User: The target is the FKBP-type PPIase domain of trigger factor from Mesorhizobium japonicum.

Target sequence: GDRVSIDYVGKIDGEAFAGGAGTDQLLVLGSKEFIPGFEDQLIGTKAGDEKQVTVTFPENYQAAHLAGKEATFDVTVKEVSKPGEL

Starting nanobody, numbered sequentially along the chain: QVKLQQSGGGLVQPGGSLRLSCAASESIANMLRLGWYRQAPGNQRELVATIRLFGDIEYADSVKGRFTISRDNAKNTVYLQMNNLEPGDTAVYYCNLYDSNRRLGEYDYWGQGTQVTVSS

Predicted structure:
């Protein structure tokens, strides 16, 4: 899948949480390396797009303050690039 | 381009403790997965522990309750605290960083390995 560079701010119950924001984060779309279900919601986006992504952290997550919680991320897509013609 | 410097291994008696360190030459703050693997002679490399960006931690069943992975983003270092060591923990331990950054292709970076020997 394509690689994207994003800025994001994550919130649980309307409140930003520690470690939930990032800039220039690179992701490979379709991977599960970030948060399950997150990358798939960015498929088809273009540089400059702003999107709200909602995910639920898995219940077995070791970060107890996140496990099972629904979070909403305000995402800005900064770049979209191909990882090489796969 | 990311260089990993491992330290902290050695010889220890059963029941002892060691802390392994793996210092990266670049920031680890945005890396999606940091981890430790080990390989004993004649065996396949096996997972010991990983920590993901949002704090998901996975341990091999054989080390749960004895080993703790942690990270210090200010020092660009990942640690493995190993307590109550057993002879079966004898292996070369490798740190691993998954970085989706920069270049197409390989995303995994590996340290050079550190020997841990548990013997009476």
């Amino acid at each position: 899948g394509d690689r994207v560079s994003i800025d994001y701010v994550g919130k649980i119950d309307g409140e930003a949480f520690a470690g939930g924001a990032g800039t220039d984060q690179l992701l490979v779309l379709g991977s599960k390396e970030f948060i399950p279900g997150f990358e798939d919601q960015l498929i088809g986006t273009k540089a400059g797009d702003e999107k709200q992504v909602t995910v639920t952290f898995p219940e077995n997550y070791q970060a107890a303050h996140l496990a099972g919680k629904e979070a909403t991320f305000d995402v800005t897509v900064k770049e979209v690039s191909k990882p090489g013609e796969l | 381009q990311v260089k990993l410097q491992q330290s902290g291994g050695g010889l220890v008696q059963p029941g002892g403790s060691l802390r392994l360190s793996c210092a990266a030459s670049e920031s680890i703050a945005n890396m999606l997965r940091l981890g430790w693997y080990r390989q004993a002679p004649g065996n396949q490399r096996e997972l010991v522990a990983t920590i993901r960006l949002f704090g998901d931690i996975e341990y091999a069943d054989s080390v749960k309750g004895r080993f703790t992975i942690s990270r210090d983003n200010a020092k660009n270092t990942v640690y493995l605290q190993m307590n109550n060591l057993e002879p079966g923990d004898t292996a070369v331990y490798y740190c691993n960083l998954y970085d989706s950054n920069r270049r197409l292709g390989e995303y995994d970076y590996w340290g050079q390995g550190t020997q841990v020997t548990v013997s009476s």

Reply: All structures and effects described here are computed predictions, with no binding measurements behind them.

User: What does N30M do in the nanobody's CDR1?

Reply: It is predicted to weaken binding, so the starting design remains the reference. N30 only grazes the target's Q25, yet with methionine there the nanobody has no reliable placement. So faint a contact does not explain the loss.

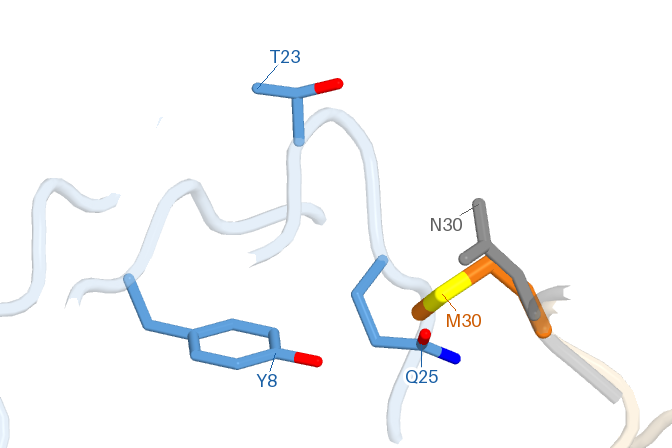
N30M near the target's Y8, T23 and Q25, with the mutant overlaid on the earlier pose, the old side chain gray, the new one orange and target residues blue. Throughout, dashed lines are the polar contacts of just the one model drawn; the discussion ignores those that don't recur across predictions.

User: What about L104Q in CDR3?

Reply: It is predicted to be neutral and is not kept. L104 has no lasting contact, and glutamine only brushes the target's R3 and G84. Elsewhere, the binder's R103 gains contact with target L86, while its Y107 loses a hydrogen bond to target R3, changes that may offset each other.

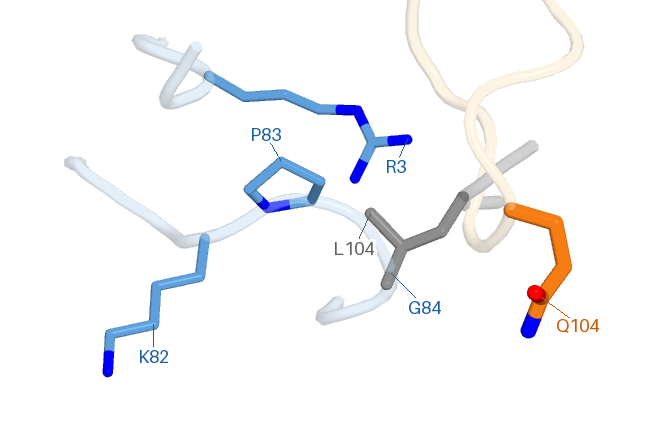
L104Q beside the target's R3, K82, P83 and G84.

User: And L32P in CDR1, with R103G and L104F in CDR3?

Reply: This mutant comes out behind in the prediction and is dropped. L32 rests against the target's L27, E33 and F34, whereas R103 and L104 contribute little contact. The mutant's placement is uncertain. Proline could distort CDR1 and glycine could loosen CDR3, but their effects cannot be separated.

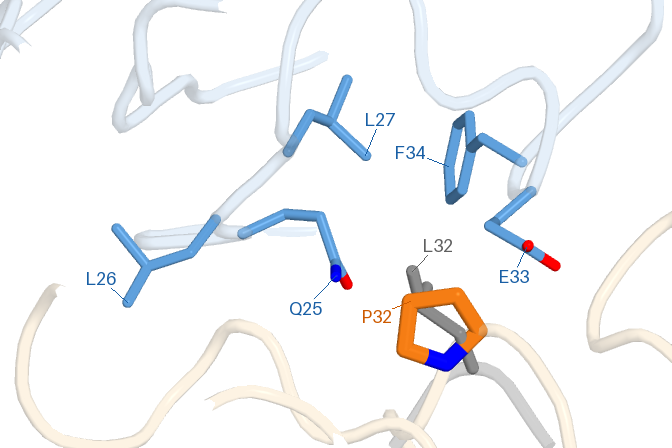
L32P with the target's Q25, L26, L27, E33 and F34.

User: What happens with F54M in CDR2 and S100A in CDR3?

Reply: The pair is predicted to strengthen binding and becomes the reference. F54 sits in a largely aromatic target pocket formed by Y8, F17, F34, I35, F57, Y61 and F73. Methionine reaches only F34 and I35, so more contacts need not mean a better design.

A100 keeps the backbone hydrogen bond to target R3 and trades serine's hydrogen bond to the target's L26 backbone for nonpolar contact with that residue. The binder's L104 also meets target R3 and S81, though Y107 loses its hydrogen bond to R3. A flexible methionine and a small alanine may seat the loops more easily, but neither can be credited alone.

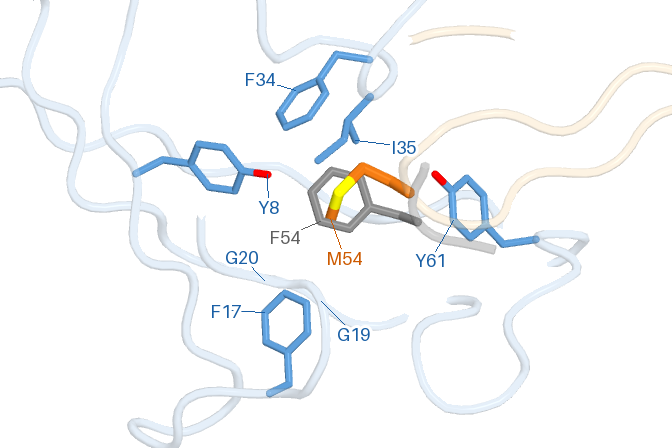
F54M among the target's Y8, F17, G19, G20, F34, I35 and Y61.

User: How do N101H, E106L and Y107V fare together in CDR3?

Reply: They come out far ahead in the prediction and form the new reference. E106 has no steady partner, but leucine there lies against the target's V28, a contact that position 107 gives up on becoming valine. Position 101 exchanges contact with target L26 for a backbone hydrogen bond to target R3, while A100 loses its own bond to R3.

The binder's N30 also gains a hydrogen bond to the target's T23 backbone, and M54 reaches target F73. Replacing a charge with leucine beside a hydrophobic patch plausibly helps, although the gain belongs to the trio.

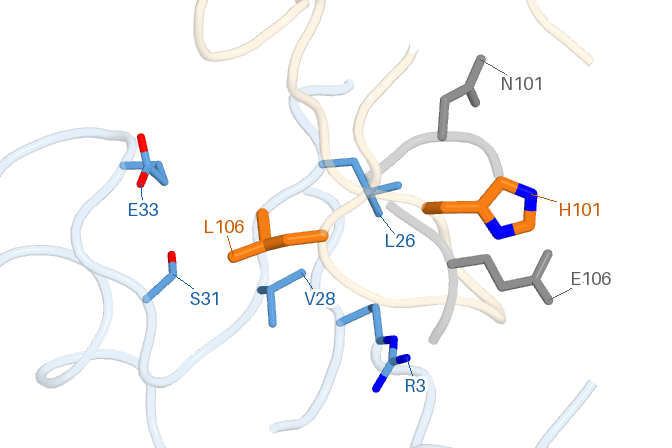
N101H and E106L near the target's R3, L26, V28, S31 and E33.

User: What is the effect of R33Y in CDR1?

Reply: It is predicted to be strongly deleterious and is discarded. The binder's R33 forms a salt bridge with the target's E33, and with tyrosine no dependable pose emerges. Since this is the only mutation, it suggests that the charge pair helps anchor the nanobody.

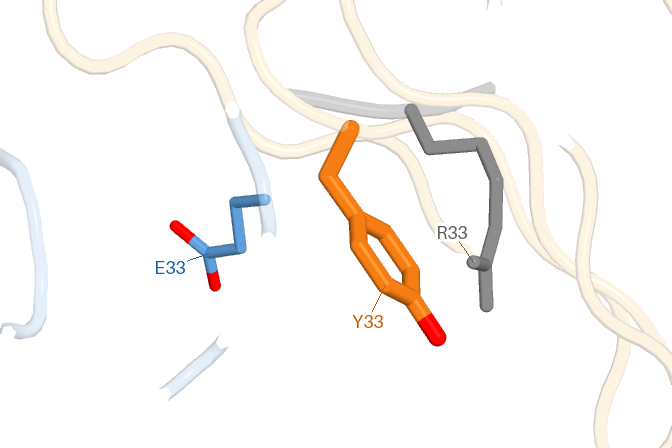
R33Y with the target's E33.

User: What about D56Y in CDR2 with R102L in CDR3?

Reply: These are predicted to weaken binding, so the reference stands. Tyrosine keeps D56's contact with target Y61 and adds N60, but loses the hydrogen bond to the target's Q62 backbone. L102 lies against the target's R3, V4, L26, E79 and S81, with a backbone hydrogen bond to S81, yet cannot make arginine's salt bridge to E79. The added nonpolar contact may not repay the lost polar partners.

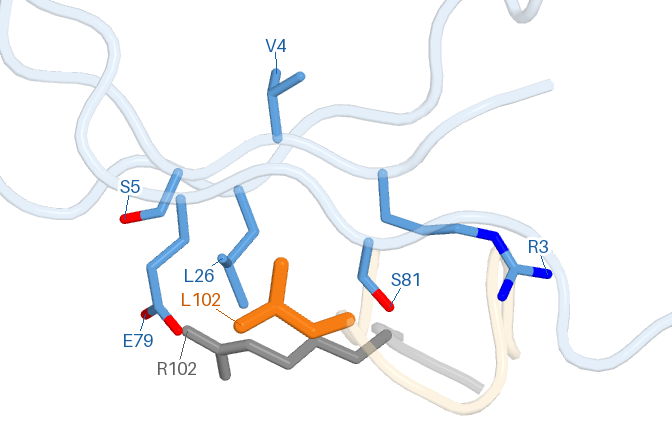
R102L among the target's R3, V4, S5, L26, E79 and S81.

User: And R33G in CDR1, E58Q in CDR2 and Y98P in CDR3?

Reply: The mutant falls far behind in the prediction and is set aside. It has no trustworthy pose. R33 and Y98 both engage the target's E33 in the reference, while E58 has no stable contact. Removing two partners of that glutamate is a likely cause, and proline may also disturb the base of CDR3.

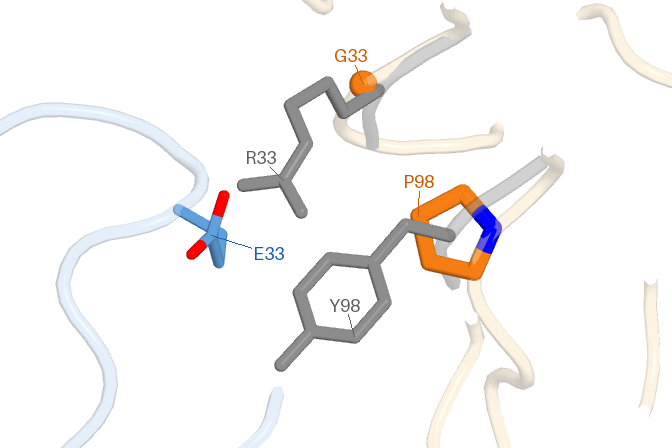
Y98P and R33G by the target's E33, with the mutant overlaid on the earlier pose.

User: What do L32V in CDR1 and L104Y in CDR3 do?

Reply: They are predicted to be deleterious and are not carried forward. Valine still touches the target's E33, and tyrosine skims target R3 just as leucine does. The binder's L106 even gains contact with target S31, so the contacts leave this decline unexplained.

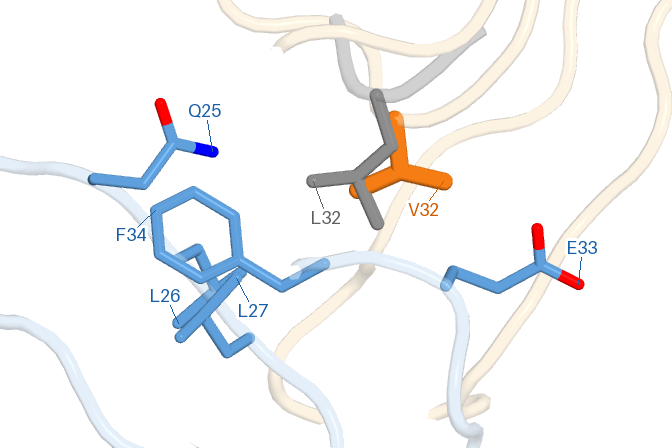
L32V with the target's Q25, L26, L27, E33 and F34.

User: How about L53T and D56N, both in CDR2?

Reply: Predicted binding is about the same, and the reference is unchanged. Threonine preserves the contact with target F34. Asparagine stays against target Y61 and hydrogen bonds to N60 instead of the Q62 backbone. Elsewhere, M54 gains target Y8 and H101 loses its bond to target R3. In this pairing, neither leucine at 53 nor a negative charge at 56 seems essential.

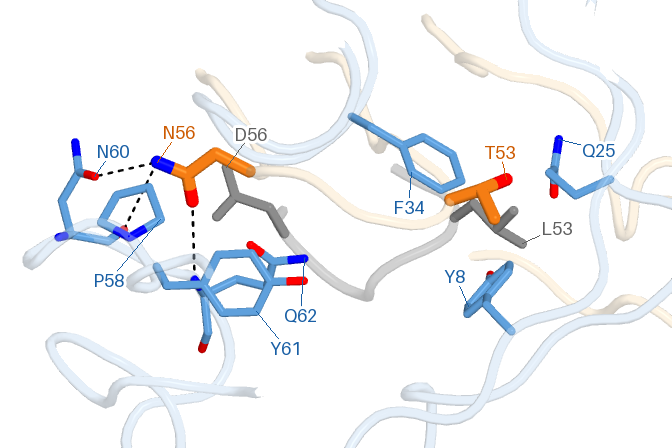
D56N and L53T near the target's Y8, Q25, F34, P58, N60, Y61 and Q62.

User: What does L104R do in CDR3?

Reply: It is predicted to be beneficial, and this mutant becomes the reference. Leucine only grazes target R3, and arginine has no steady contact at all, so the effect appears indirect. The backbone of the binder's A100 now hydrogen bonds to target Q25 and to the L26 backbone, and M54's backbone bonds to target Y61. N30 loses its bonds to target T23 and Q25.

Arginine may favor a loop shape that brings CDR3 alongside the target's strand. Polarity alone seems insufficient, since glutamine here is neutral in the starting design.

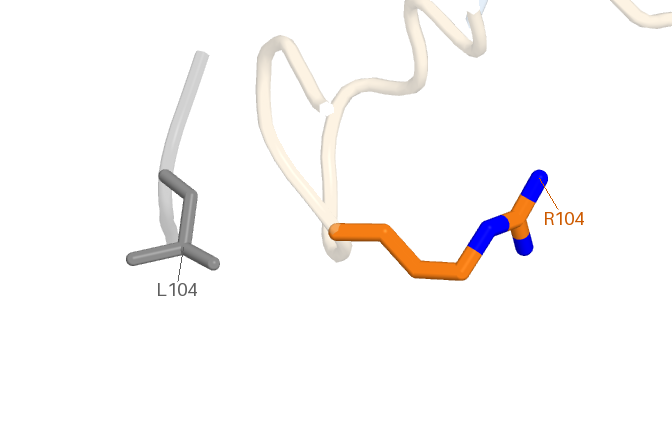
L104R, with the old binder overlaid on the new pose and no target residue close enough to draw.

User: What about D56W and I57V in CDR2, plus L106F in CDR3?

Reply: The set is predicted to weaken binding greatly and is dropped. Positions 56 and 57 retain their contacts with target Y61 and Q62, respectively. L106 covers the target's R3, L26 and V28, and phenylalanine adds L27. However, the binder's R102 loses contact with target S5 and K78. Extra bulk may displace CDR3, though the contacts hardly account for so large a drop.

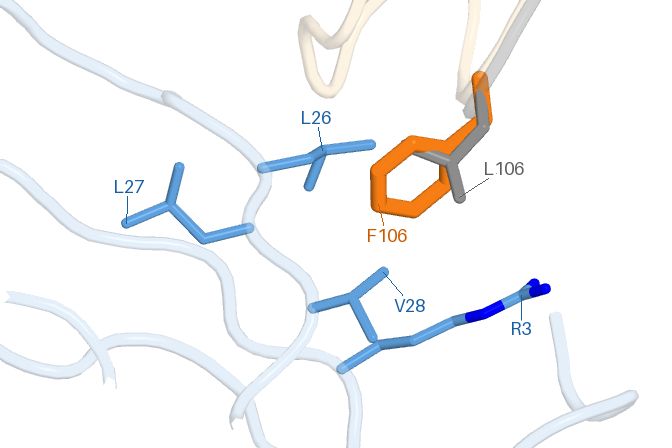
L106F against the target's R3, L26, L27 and V28.

User: And R52K in CDR2 with G105E in CDR3?

Reply: They come out far behind in the prediction, leaving the reference in place. R52 makes a salt bridge with target E33, whereas lysine only brushes K32 and E33. Charge alone may not replace arginine's reach and broad hydrogen-bonding tip. Position 105 loses its faint contact with target L26, and A100 loses its bond to target Q25, so a disturbed CDR3 could also contribute.

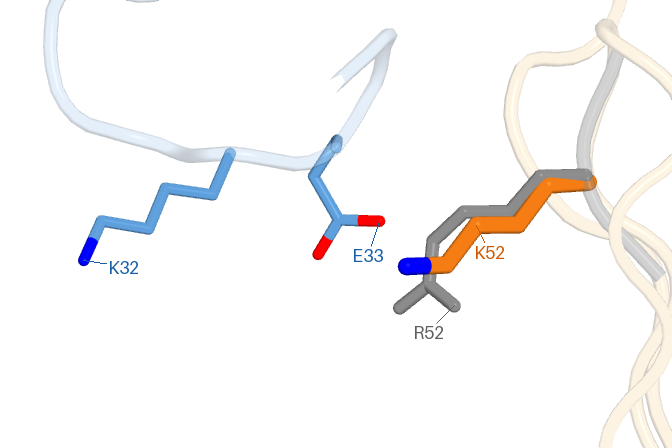
R52K beside the target's K32 and E33.

User: What happens when R33G in CDR1 joins R52K and G55A in CDR2?

Reply: The combination is predicted to be highly deleterious and is not kept. Both salt bridges to target E33 disappear. G55 lightly touches the target's Y61, Q62 and A63, while alanine grazes only Y61. The nanobody shifts, bringing its N30 and L53 against target Q25 and breaking A100's bonds to Q25 and L26. This fits the idea that the arginines hold the pose.

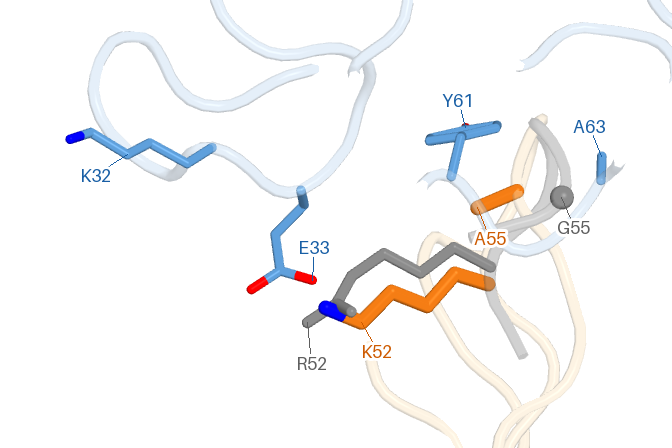
G55A and R52K near the target's K32, E33, Y61 and A63.

User: How do H101R and L106Q fare in CDR3?

Reply: They are predicted to weaken binding sharply and are discarded. Position 101 moves from the target's D24 to L26. Glutamine at 106 loses all of leucine's contacts with target R3, L26 and V28, and A100's backbone bonds vanish too. A polar side chain probably suits that patch poorly, although H101R may share responsibility.

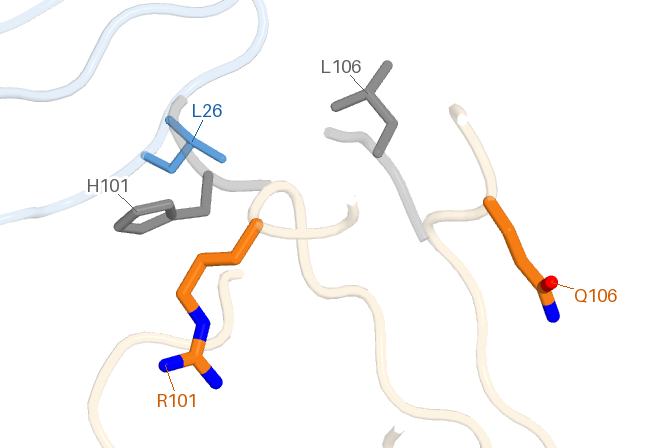
H101R and L106Q by the target's L26, with the old binder overlaid on the new pose.

User: What about N30P in CDR1 with G55A in CDR2?

Reply: This mutant lands far behind in the prediction, so the reference holds. Proline loses N30's slight contact with target Q25, and A55 merely skims target F34 and Y61. These small changes do not explain the result. Asparagine and glycine can adopt backbone angles that their replacements disfavor, so loop shape may be involved.

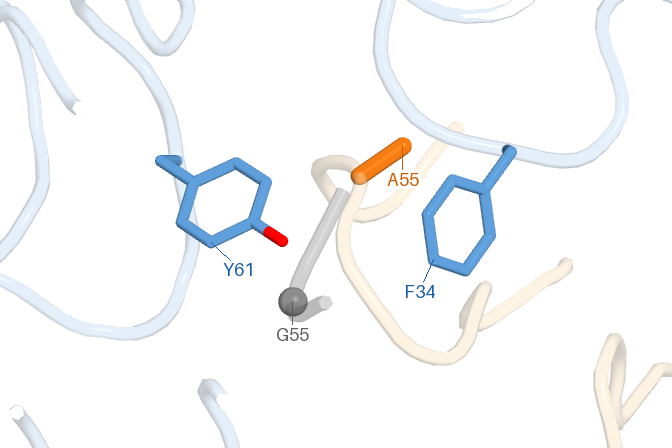
G55A near the target's F34 and Y61, with the old binder overlaid on the new pose.

User: What does A100M do in CDR3?

Reply: It is predicted to be strongly deleterious and is not adopted. Methionine touches the target's R3, L26 and V28, but alanine's backbone hydrogen bonds to Q25 and L26 are lost. The binder's M54 also loses its bond to target Y61. Serine and alanine both allow hydrogen bonding here, which suggests that the longer side chain holds the loop off the target's strand.

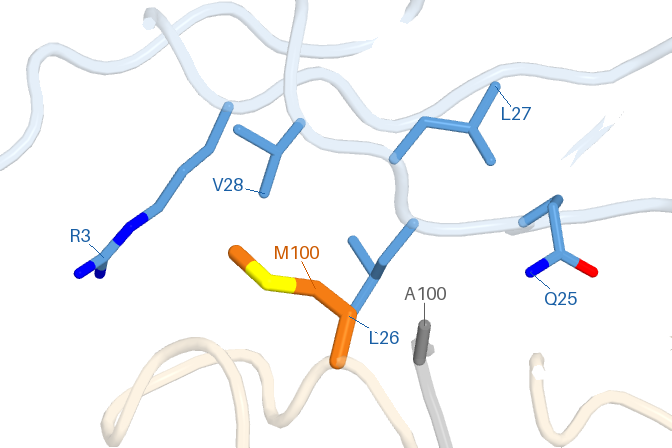
A100M with the target's R3, Q25, L26, L27 and V28.

User: And M54L and D56V in CDR2, with H101Y in CDR3?

Reply: The three are predicted to weaken binding greatly and are dropped. In the reference, M54 nestles against the target's Y8, F34 and I35, D56 touches Y61, and H101 touches D24. The mutant has no reliable pose. Branched side chains may fit poorly in and beside the pocket, but no single mutation can be blamed.

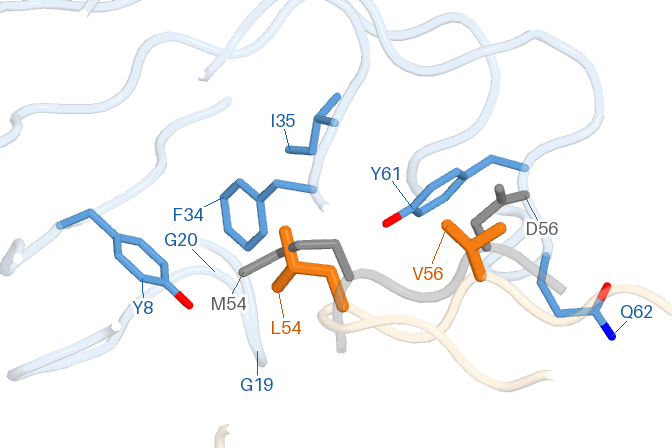
M54L and D56V among the target's Y8, G19, G20, F34, I35, Y61 and Q62.

User: Which design is best overall?

Reply: The reference carrying F54M, S100A, N101H, L104R, E106L and Y107V comes out far ahead of the start in the prediction, with a confidently modelled interface.

Final sequence: QVKLQQSGGGLVQPGGSLRLSCAASESIANMLRLGWYRQAPGNQRELVATIRLMGDIEYADSVKGRFTISRDNAKNTVYLQMNNLEPGDTAVYYCNLYDAHRRRGLVDYWGQGTQVTVSS

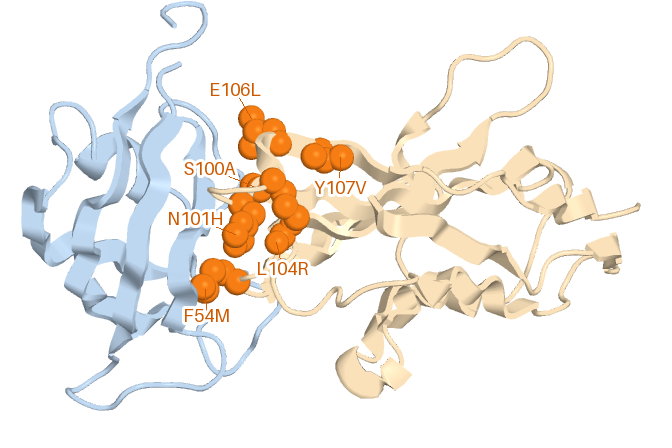
The whole final complex, with the target pale blue, the binder pale orange and side chains that differ from the start as orange spheres.

User: What does this target want from a binder?

Reply: The predictions favor arginines at binder positions 33 and 52, both paired with target E33, and L32 against target E33 and F34. They favor a hydrophobic side chain at 54, with methionine in the best design, for the pocket around target Y8, F34 and I35. Beside it, the binder's D56 and I57 meet target Y61 and Q62.

In CDR3, they favor a small residue at 100, letting the backbone bond to target Q25 and L26, and leucine at 106 over target R3, L26 and V28. H101 lies against target D24, R102 forms salt bridges with D24 and E79, and R104 appears to help indirectly.

They disfavor replacing R33, putting a long side chain at 100 or methionine at 30, and trading hydrogen bonds or salt bridges for bulk. Lysine at 52, alanine at 55, glutamine or phenylalanine at 106 and new prolines also look best avoided, though that evidence comes only from combined mutations.